The site on the MutS-like N-terminal domain-containing protein from Bacteroidales poses a problem of mixed chemistry. An exposed strand edge offers backbone hydrogen bonds, while the nonpolar patches on either side are bordered by charged residues that need either water or a partner. The binder is an 81-residue miniprotein. All structures and effects described here are computed, and real binding may differ.

Target sequence: METNNQNQEKSLLESYNWMKSKHPDAVFLFRSGDSYEAYKGDAERIGHTLSIGVSKESVGDMGTIPVVSFPMADLDVNLPKLIRKGLRVAICDKR

Starting binder: MSLLELLLKEVEKAKGPITRKEVFRSLEEAMKAAKEAHEKLAERSGGKYVAIVSLQRIRESDGDKDGFLFEIVLTPASEFN

This is the structural model for those sequences.
């Protein structure tokens, strides 16, 4: 059991919920390594808009959920598509 | 001193989250600002801050053109965890 940060770090689910609370009407792109990822309903909306595959993946304490991923280099092509469709897009690092 | 450096100093003094907004007339400029803000805040913070950068198309209240709302929420990581 990790003991040096046991009461100071949010779980992945808690982090996700905290970030969504800041922009409840936004779809979120989380940077993870060299990719952007989206989860749950955001994954479905982004995958549909970009015509890219939505997978079901086990993601920490969020369980098995819809996930969309694309390379960081593709942001220049993908972000304008999302914005022009009227989505509010929020970008942050995966924690 | 750049706007990003000023924001980082401000959040440290405030000891809490700050929010900044700007409306761009060009999607290309708004996207450039969002990418630069996210990249620079992550790089310069060294993990001390959580940055959420958002972008949205909005309709101008007095015009016939779109605007693009750019927003930063910057929170000290100690408040986050």
């Amino acid at each position: 059991m990790e003991t040096n940060n046991q009461n100071q770090e949010k779980s992945l689910l808690e982090s996700y919920n905290w970030m969504k609370s800041k922009h409840p009407d936004a779809v979120f792109l989380f940077r993870s390594g060299d990719s952007y990822e989206a989860y749950k309903g955001d994954a479905e909306r982004i995958g549909h808009t970009l015509s890219i595959g939505v997978s079901k993946e086990s993601v920490g304490d969020m369980g098995t959920i819809p996930v969309v991923s694309f390379p960081m280099a593709d942001l220049d092509v993908n972000l304008p598509k999302l914005i022009r469709k009227g989505l509010r897009v929020a970008i942050c690092d995966k924690r | 001193m750049s706007l990003l450096e000023l924001l980082l100093k401000e959040v440290e003094k405030a000891k809490g989250p700050i929010t900044r907004k700007e409306v761009f007339r060009s999607l290309e400029e708004a996207m450039k600002a969002a990418k630069e803000a996210h990249e620079k805040l992550a790089e310069r913070s060294g993990g001390k801050y959580v940055a959420i950068v958002s972008l949205q198309r909005i309709r101008e209240s007095d015009g016939d053109k779109d605007g693009f709302l750019f927003e930063i929420v910057l929170t000290p990581a100690s408040e986050f965890n």

In the starting model, V53 and L55 on the binder's second strand pair with target I91 and V89. The binder's second helix lies against the target helix spanning L75 to R84, and its tail reaches target W18. Each step places replacements in the current lead, initially this design.

The first step, Q56L/N81E, alters a strand glutamine resting on target R88 and a terminal asparagine grazing target K10. The pair greatly weakens predicted affinity. Binder L56 has no steady contact, although E81 makes a backbone hydrogen bond to target K10. Leucine may be a poor neighbour for the arginine, but the two effects cannot be separated.

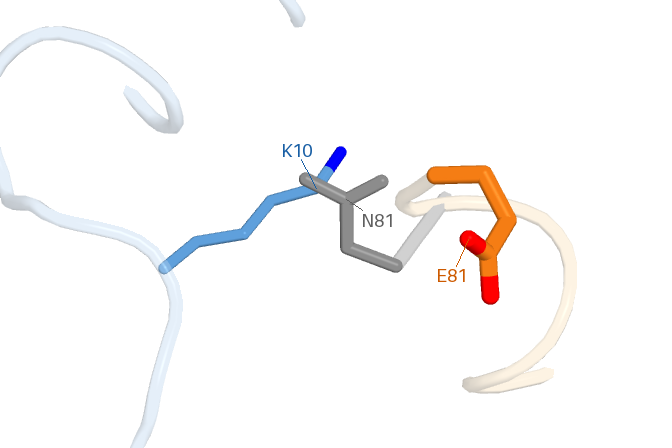
N81E near target K10, with the old binder laid onto the new pose, the old side chain gray, the new one orange and the target blue. Dashes in these pictures mark polar contacts in a single prediction; the text goes by what most predictions agree on, which may be fewer bonds.

S26T/F68Y changes a loop serine away from the interface and a third-strand phenylalanine touching target I83. Following these replacements, the modelled complex shows essentially unchanged binding. Tyrosine keeps the same contact, suggesting room for its hydroxyl.

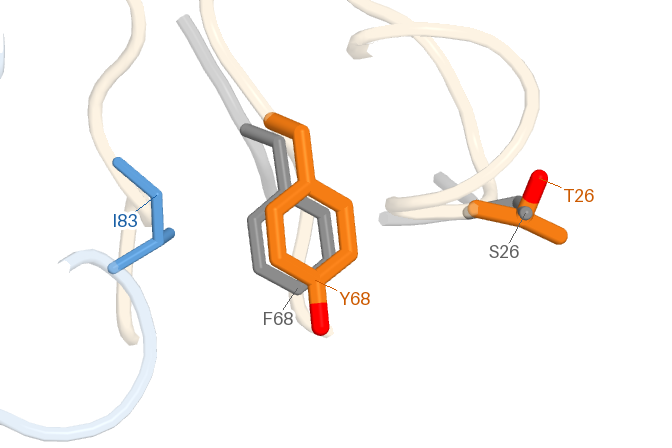
F68Y and S26T, shown with target I83.

In M31Q/V53L/Q56R/F68M, the old methionine lies against target D76, L79 and P80, and the other three residues meet target I91, R88 and I83, respectively. This set seems strongly unfavorable to predicted binding. No reliable pose emerges, so contacts cannot explain the loss, though an arginine placed beside target R88 could be repelled.

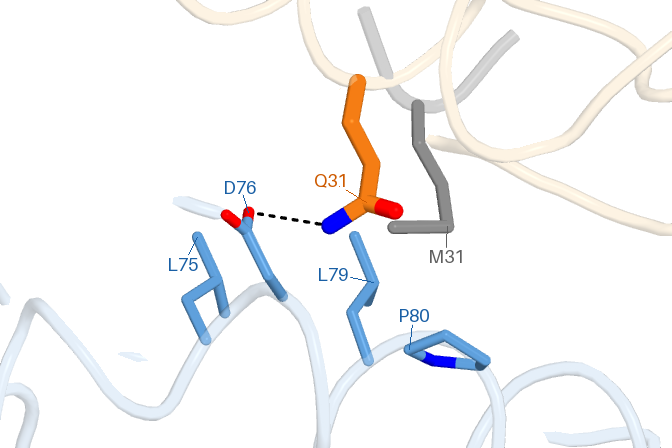
M31Q, shown with target L75, D76, L79 and P80.

E5D/M31T shortens the same methionine, along with a first-helix glutamate that has no steady target contact. By prediction, this variant may well bind more tightly than the starting design, and it becomes the current lead. Binder T31 keeps target L79 and P80 but leaves D76, while binder L55 now reaches target L79. A smaller side chain may let the surfaces settle together, although a contribution from E5D is not excluded.

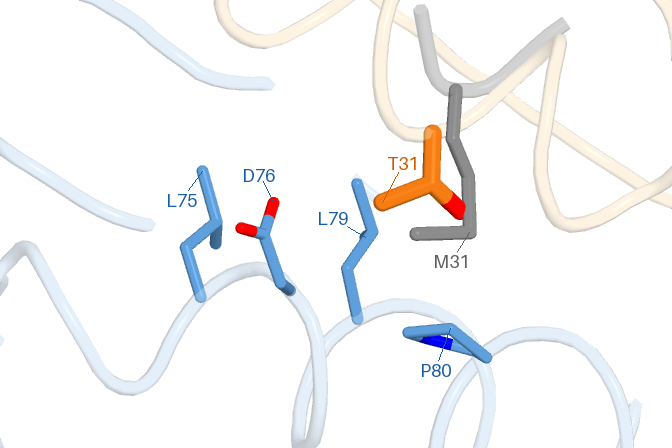
M31T beside target L75, D76, L79 and P80.

T31S/Q56E, which trims the threonine on target L79 and P80 and puts a charge in place of the glutamine on target R88, gives no appreciable change in predicted binding. Serine retains both helix contacts, and glutamate forms a salt bridge with the arginine. The cost of dehydrating the charges may offset their attraction. Like other neutral changes, these are not kept.

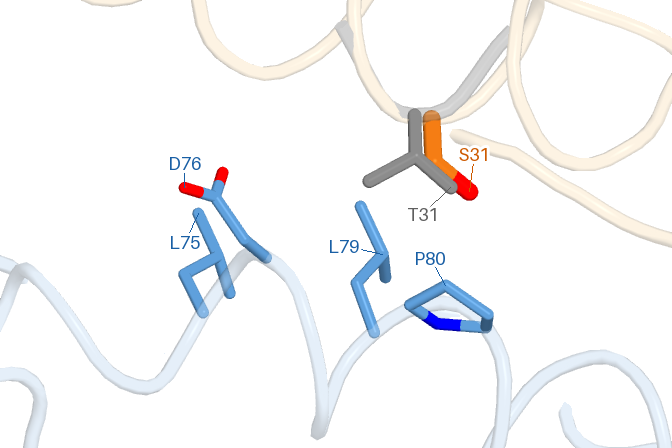
T31S beside target L75, D76, L79 and P80.

L27I/G47P/I52L/F80W spans the interface. Binder L27 covers target P80, I83 and R84; G47 brushes target R95; I52 meets target M19, H23 and F28; and F80 sits among target K10, S15, W18 and R95. The computed verdict is unfavorable. Binder I27 keeps its partners, but L52 trades target M19 for A90, and both W80 and V50 lose target R95. Poorer packing around that arginine is one possible cause.

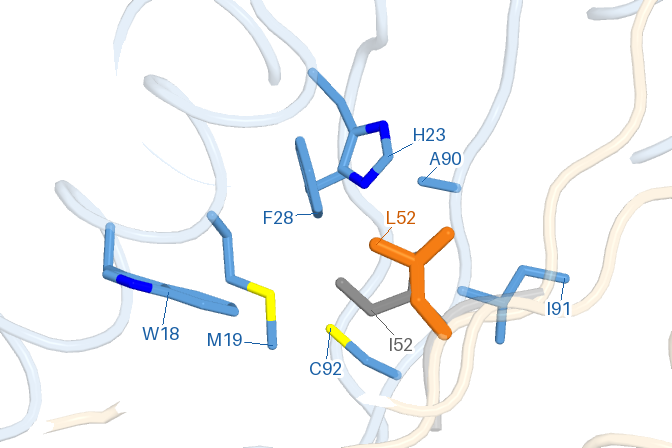
I52L among target W18, M19, H23, F28 and A90.

L27D/E39D replaces that same leucine and a helix glutamate lightly touching target R31, Y36 and M72. The pair leaves expected affinity about as it is. Binder D27 gives up target I83 but forms a salt bridge with target R84, and binder D39 forms one with target R31. Ion pairing may compensate for the lost nonpolar contact.

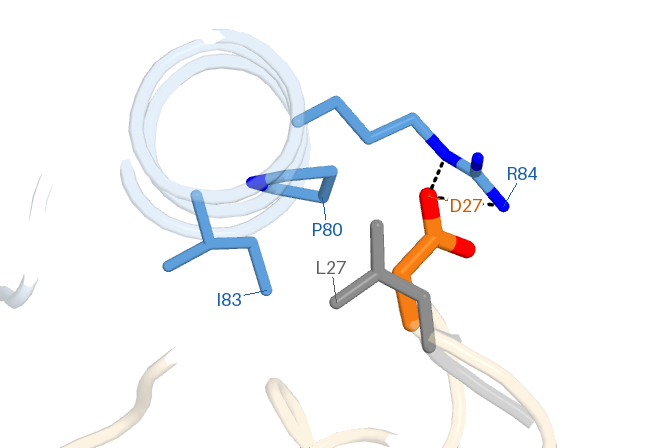
L27D beside target P80, I83 and R84.

S54E/F80D puts acids in place of the strand serine on target A90 and the tail phenylalanine on target W18 and its neighbours. Following this step, the complex shows impaired binding in the model. Binder E54 hydrogen-bonds to target H23, but D80 disengages and binder E71 loses its salt bridge with target R88. A small carboxylate probably prefers water to the surface the ring covered.

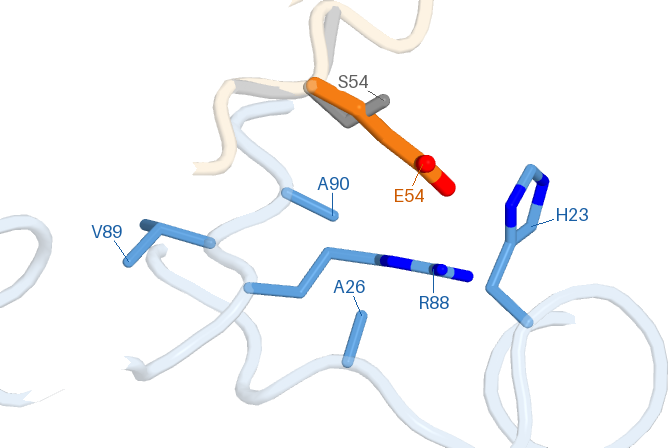
S54E among target H23, A26, R88, V89 and A90.

K35R/Y49F/L55I/Q56F changes a lysine paired with target D76, a tyrosine grazing target R95, the leucine on target L79 and I83, and the glutamine on target R88. Placed in the current lead, the set appears unfavorable to modelled binding. Binder R35 preserves the salt bridge and F56 still meets the arginine, but I55 no longer reaches target L79. Branching nearer the backbone may fit this patch less well.

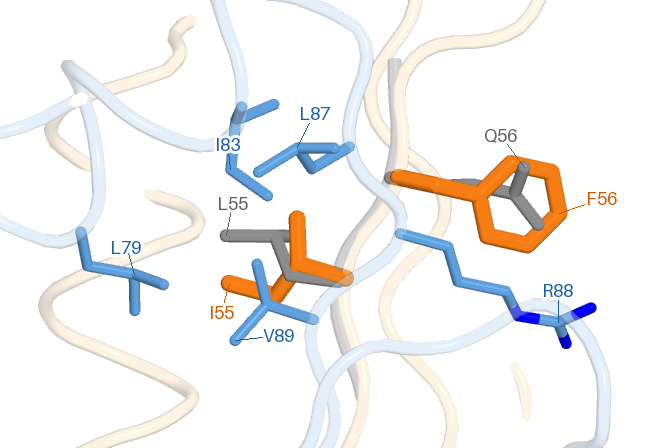
L55I and Q56F with target L79, I83, R88 and V89.

L27H/K35F/F80G/N81H alters the helix residues on target I83 and D76, together with the tail residues near target W18 and K10. This variant may well bind far less tightly than the current lead, according to the prediction. The pose shifts: binder F35 spreads along the target helix without a salt bridge, H38 loses target R31 and C92, and both new tail residues let go. Removing an ion pair and the tail's ring together plausibly unsettles both ends of the interface.

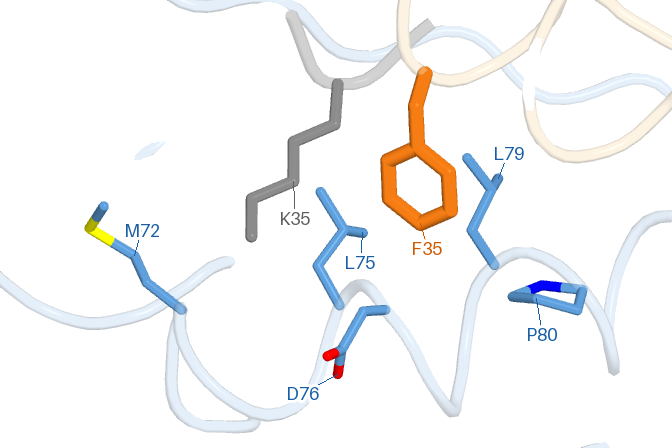
K35F beside target M72, L75, D76, L79 and P80.

R57Y/F80Y, replacing an arginine hydrogen-bonded to the backbone of target R84 and the ring on target W18, brings little change in predicted binding. Binder Y57 only brushes target I83, whereas Y80 stays on the tryptophan and adds hydrogen bonds to target S15 and R95. Gain and loss may cancel, or both may be small.

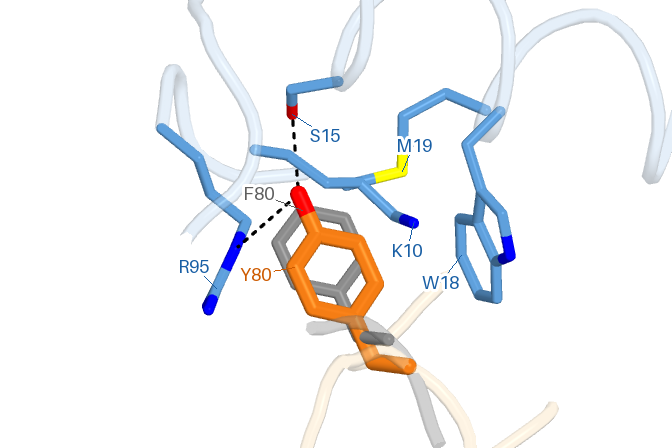
F80Y among target K10, S15, W18, M19 and R95.

T31I/H38L/R57V/N81T includes a helix histidine that lies against target R31, I91 and C92 and hydrogen-bonds to D93. The other residues sit by target P80, R84 and K10, respectively. On computed binding, the call is unfavorable. Binder I31 keeps its contacts, but L38 retains only target I91, V57 loses the backbone hydrogen bond, and T75 leaves target W18. Aliphatic side chains cannot replace those hydrogen bonds, which may explain the decline.

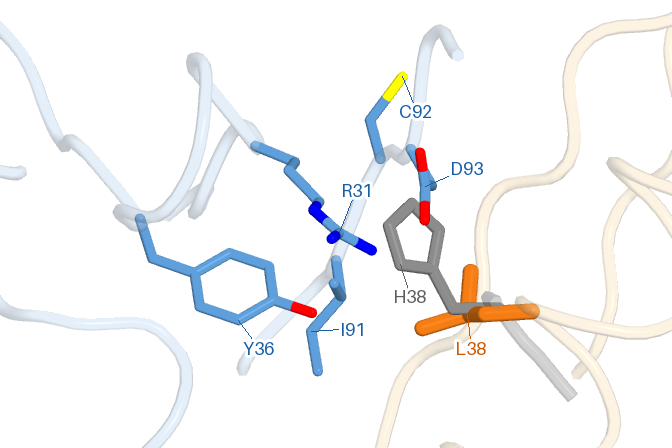
H38L among target R31, Y36, I91, C92 and D93.

T31S/A42V trims the threonine on target L79 and P80 and enlarges a helix alanine just within reach of target R31 and D93. Predicted affinity stays much as it is. Serine again holds its contacts, and valine rests on target D93, where a nonpolar group presumably gains little.

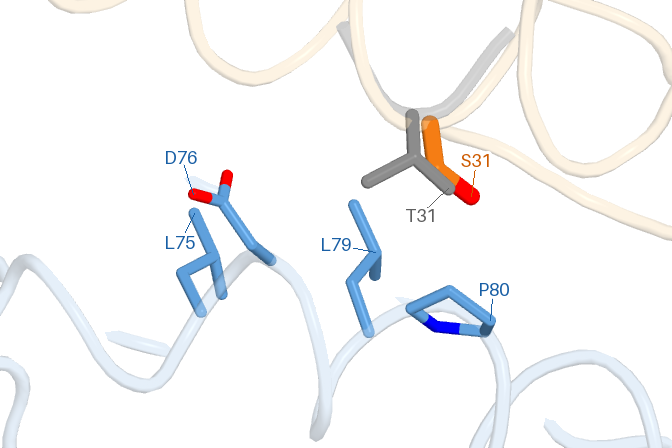
T31S facing target L75, D76, L79 and P80.

L27E/A42R/S54M/L55Y changes that alanine, the serine on target A90, and the two leucines that share target I83. Following these replacements, modelled binding is severely impaired. Binder E27 pairs with target R84 but leaves P80 and I83, while binder R42 pairs with target D93 close to the like charge of R31. Binder M54 adds target H23 and R88, and Y55 keeps the leucine's partners. Repulsion, lost packing or the bulk of tyrosine could outweigh the new salt bridges.

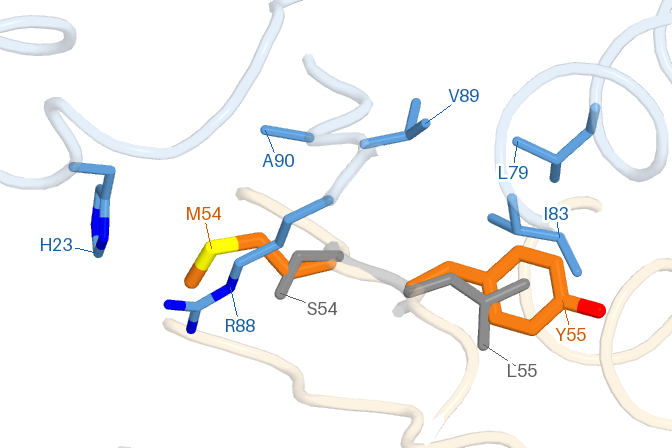
L55Y and S54M with target H23, L79, I83, R88 and A90.

L27F/A51L enlarges the leucine on target P80, I83 and R84 and a strand alanine skimming target I91 and C92. In the current lead, the pair seems highly unfavorable to predicted binding. Binder F27 keeps those partners and L51 pairs with the backbone of target I91, but the pose moves and binder H38 loses target R31 and its hydrogen bond to D93. The extra bulk may push the binder out of position.

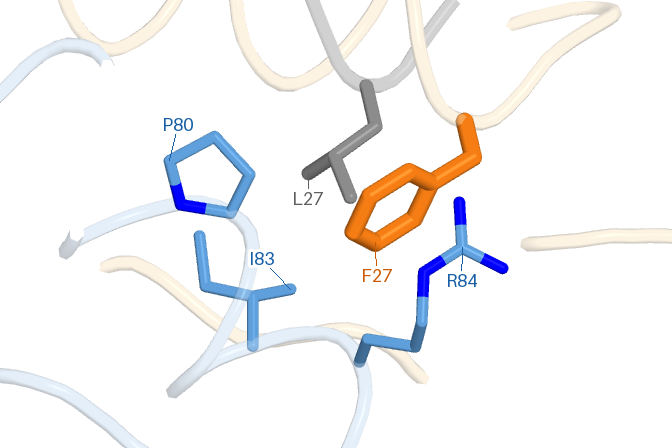
L27F beside target P80, I83 and R84.

Q56W/F68M/F80L/N81V replaces residues lying by target R88, I83, W18 and K10, respectively. The variant is predicted to bind far less tightly than the current lead. Binder W56 scarcely meets the arginine, M68 disengages, and R57 loses its bond to target R84. Binder L80 still touches target K10 and W18, and V81 meets target K10, so disruption along the strands may matter more than the tail.

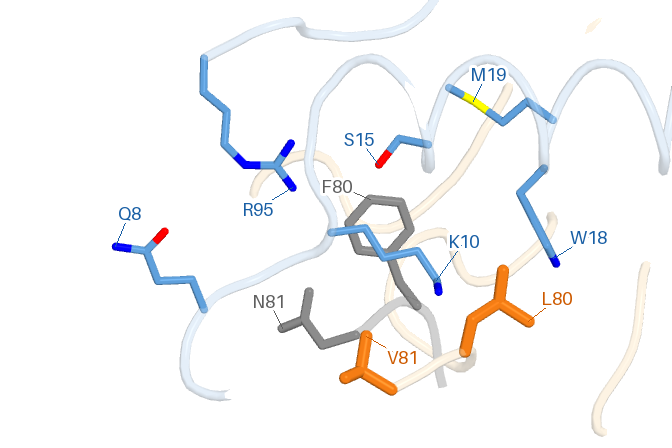
F80L and N81V with target Q8, K10, S15, W18, M19 and R95.

S26T/A51P/V73T/T75V involves the noncontacting loop serine, residues grazing target I91 and H23, and a threonine on target W18. The prediction: no real change in binding. Proline remains at the margin, binder T73 has no steady contact, and V75 stays on the tryptophan, probably because valine and threonine are so alike in shape.

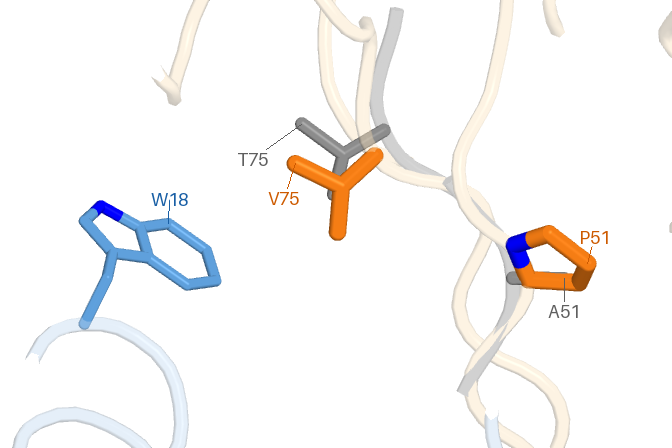
A51P and T75V, shown with target W18.

A51P/S54I/F70L/F80L changes the alanine near target I91, the serine on target A90, a third-strand phenylalanine without steady target contact, and the tail ring on target W18. The computed call is favorable, and this becomes the current lead. Binder I54 spans target H23, R88 and A90, Q56 hydrogen-bonds to target R88, and L80 holds target W18 and R95, although K35 loses its salt bridge with target D76. Isoleucine suits a strand and may fill this space well. Methionine reached the same partners in a much poorer variant, however, and no replacement here is isolated.

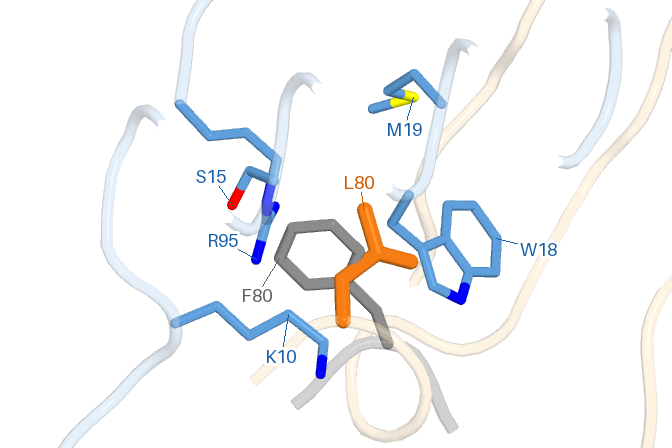
F80L among target K10, S15, W18, M19 and R95.

T31S/E79Y alters the threonine on target L79 and P80 and a tail glutamate brushing target W18. It leaves predicted affinity roughly unchanged. Serine keeps its contacts and tyrosine only grazes target K10 and W18. Binder K35 regains its salt bridge while I52 loses target M19 and H23, perhaps an even exchange.

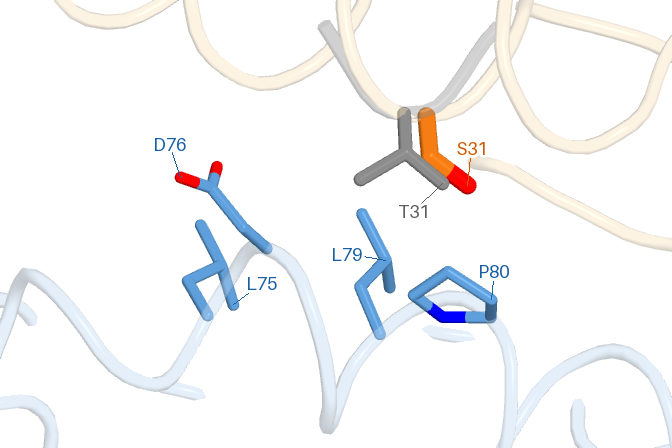
T31S with target L75, D76, L79 and P80.

The best design overall carries E5D/M31T/A51P/S54I/F70L/F80L. It is predicted to bind better than the start, with a confidently modelled interface.

Final binder: MSLLDLLLKEVEKAKGPITRKEVFRSLEEATKAAKEAHEKLAERSGGKYVPIVILQRIRESDGDKDGFLLEIVLTPASELN

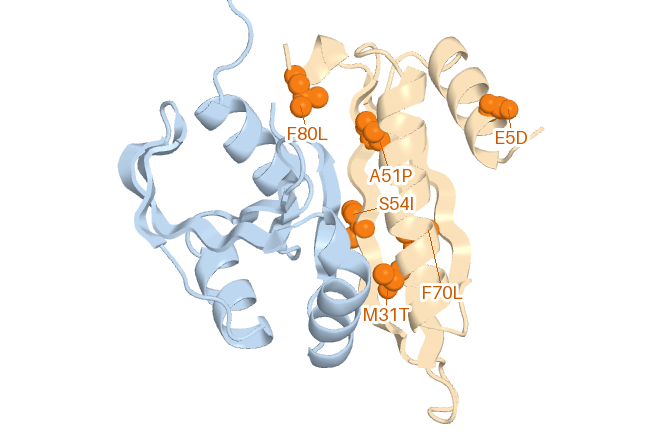
The final complex, with the target pale blue, the binder pale orange and side chains that differ from the start as orange spheres.

The predictions favor a binder that pairs its backbone at positions 53 and 55 with target I91 and V89 and surrounds that pairing with moderately sized nonpolar side chains: isoleucine at 52 and 54, and leucine at 55. Against the target helix, they favor a small residue at binder position 31, threonine or serine, with leucine at 27 and an aromatic ring at 68; aspartate at 27 is tolerated alongside E39D. Binder position 80 should cover target W18, as leucine, phenylalanine and tyrosine all can. The favored polar contacts are binder H38 with target D93, and glutamine or glutamate at 56, supported by E71, with target R88.

The changes to avoid are inferred from combined replacements and are correspondingly less certain. They include added bulk at binder positions 27 and 55, leucine at 38 or 51, nonpolar or positive residues at 56, and glycine or aspartate at 80. New salt bridges do not reliably improve predicted binding, and appear less useful than close packing that preserves the pose.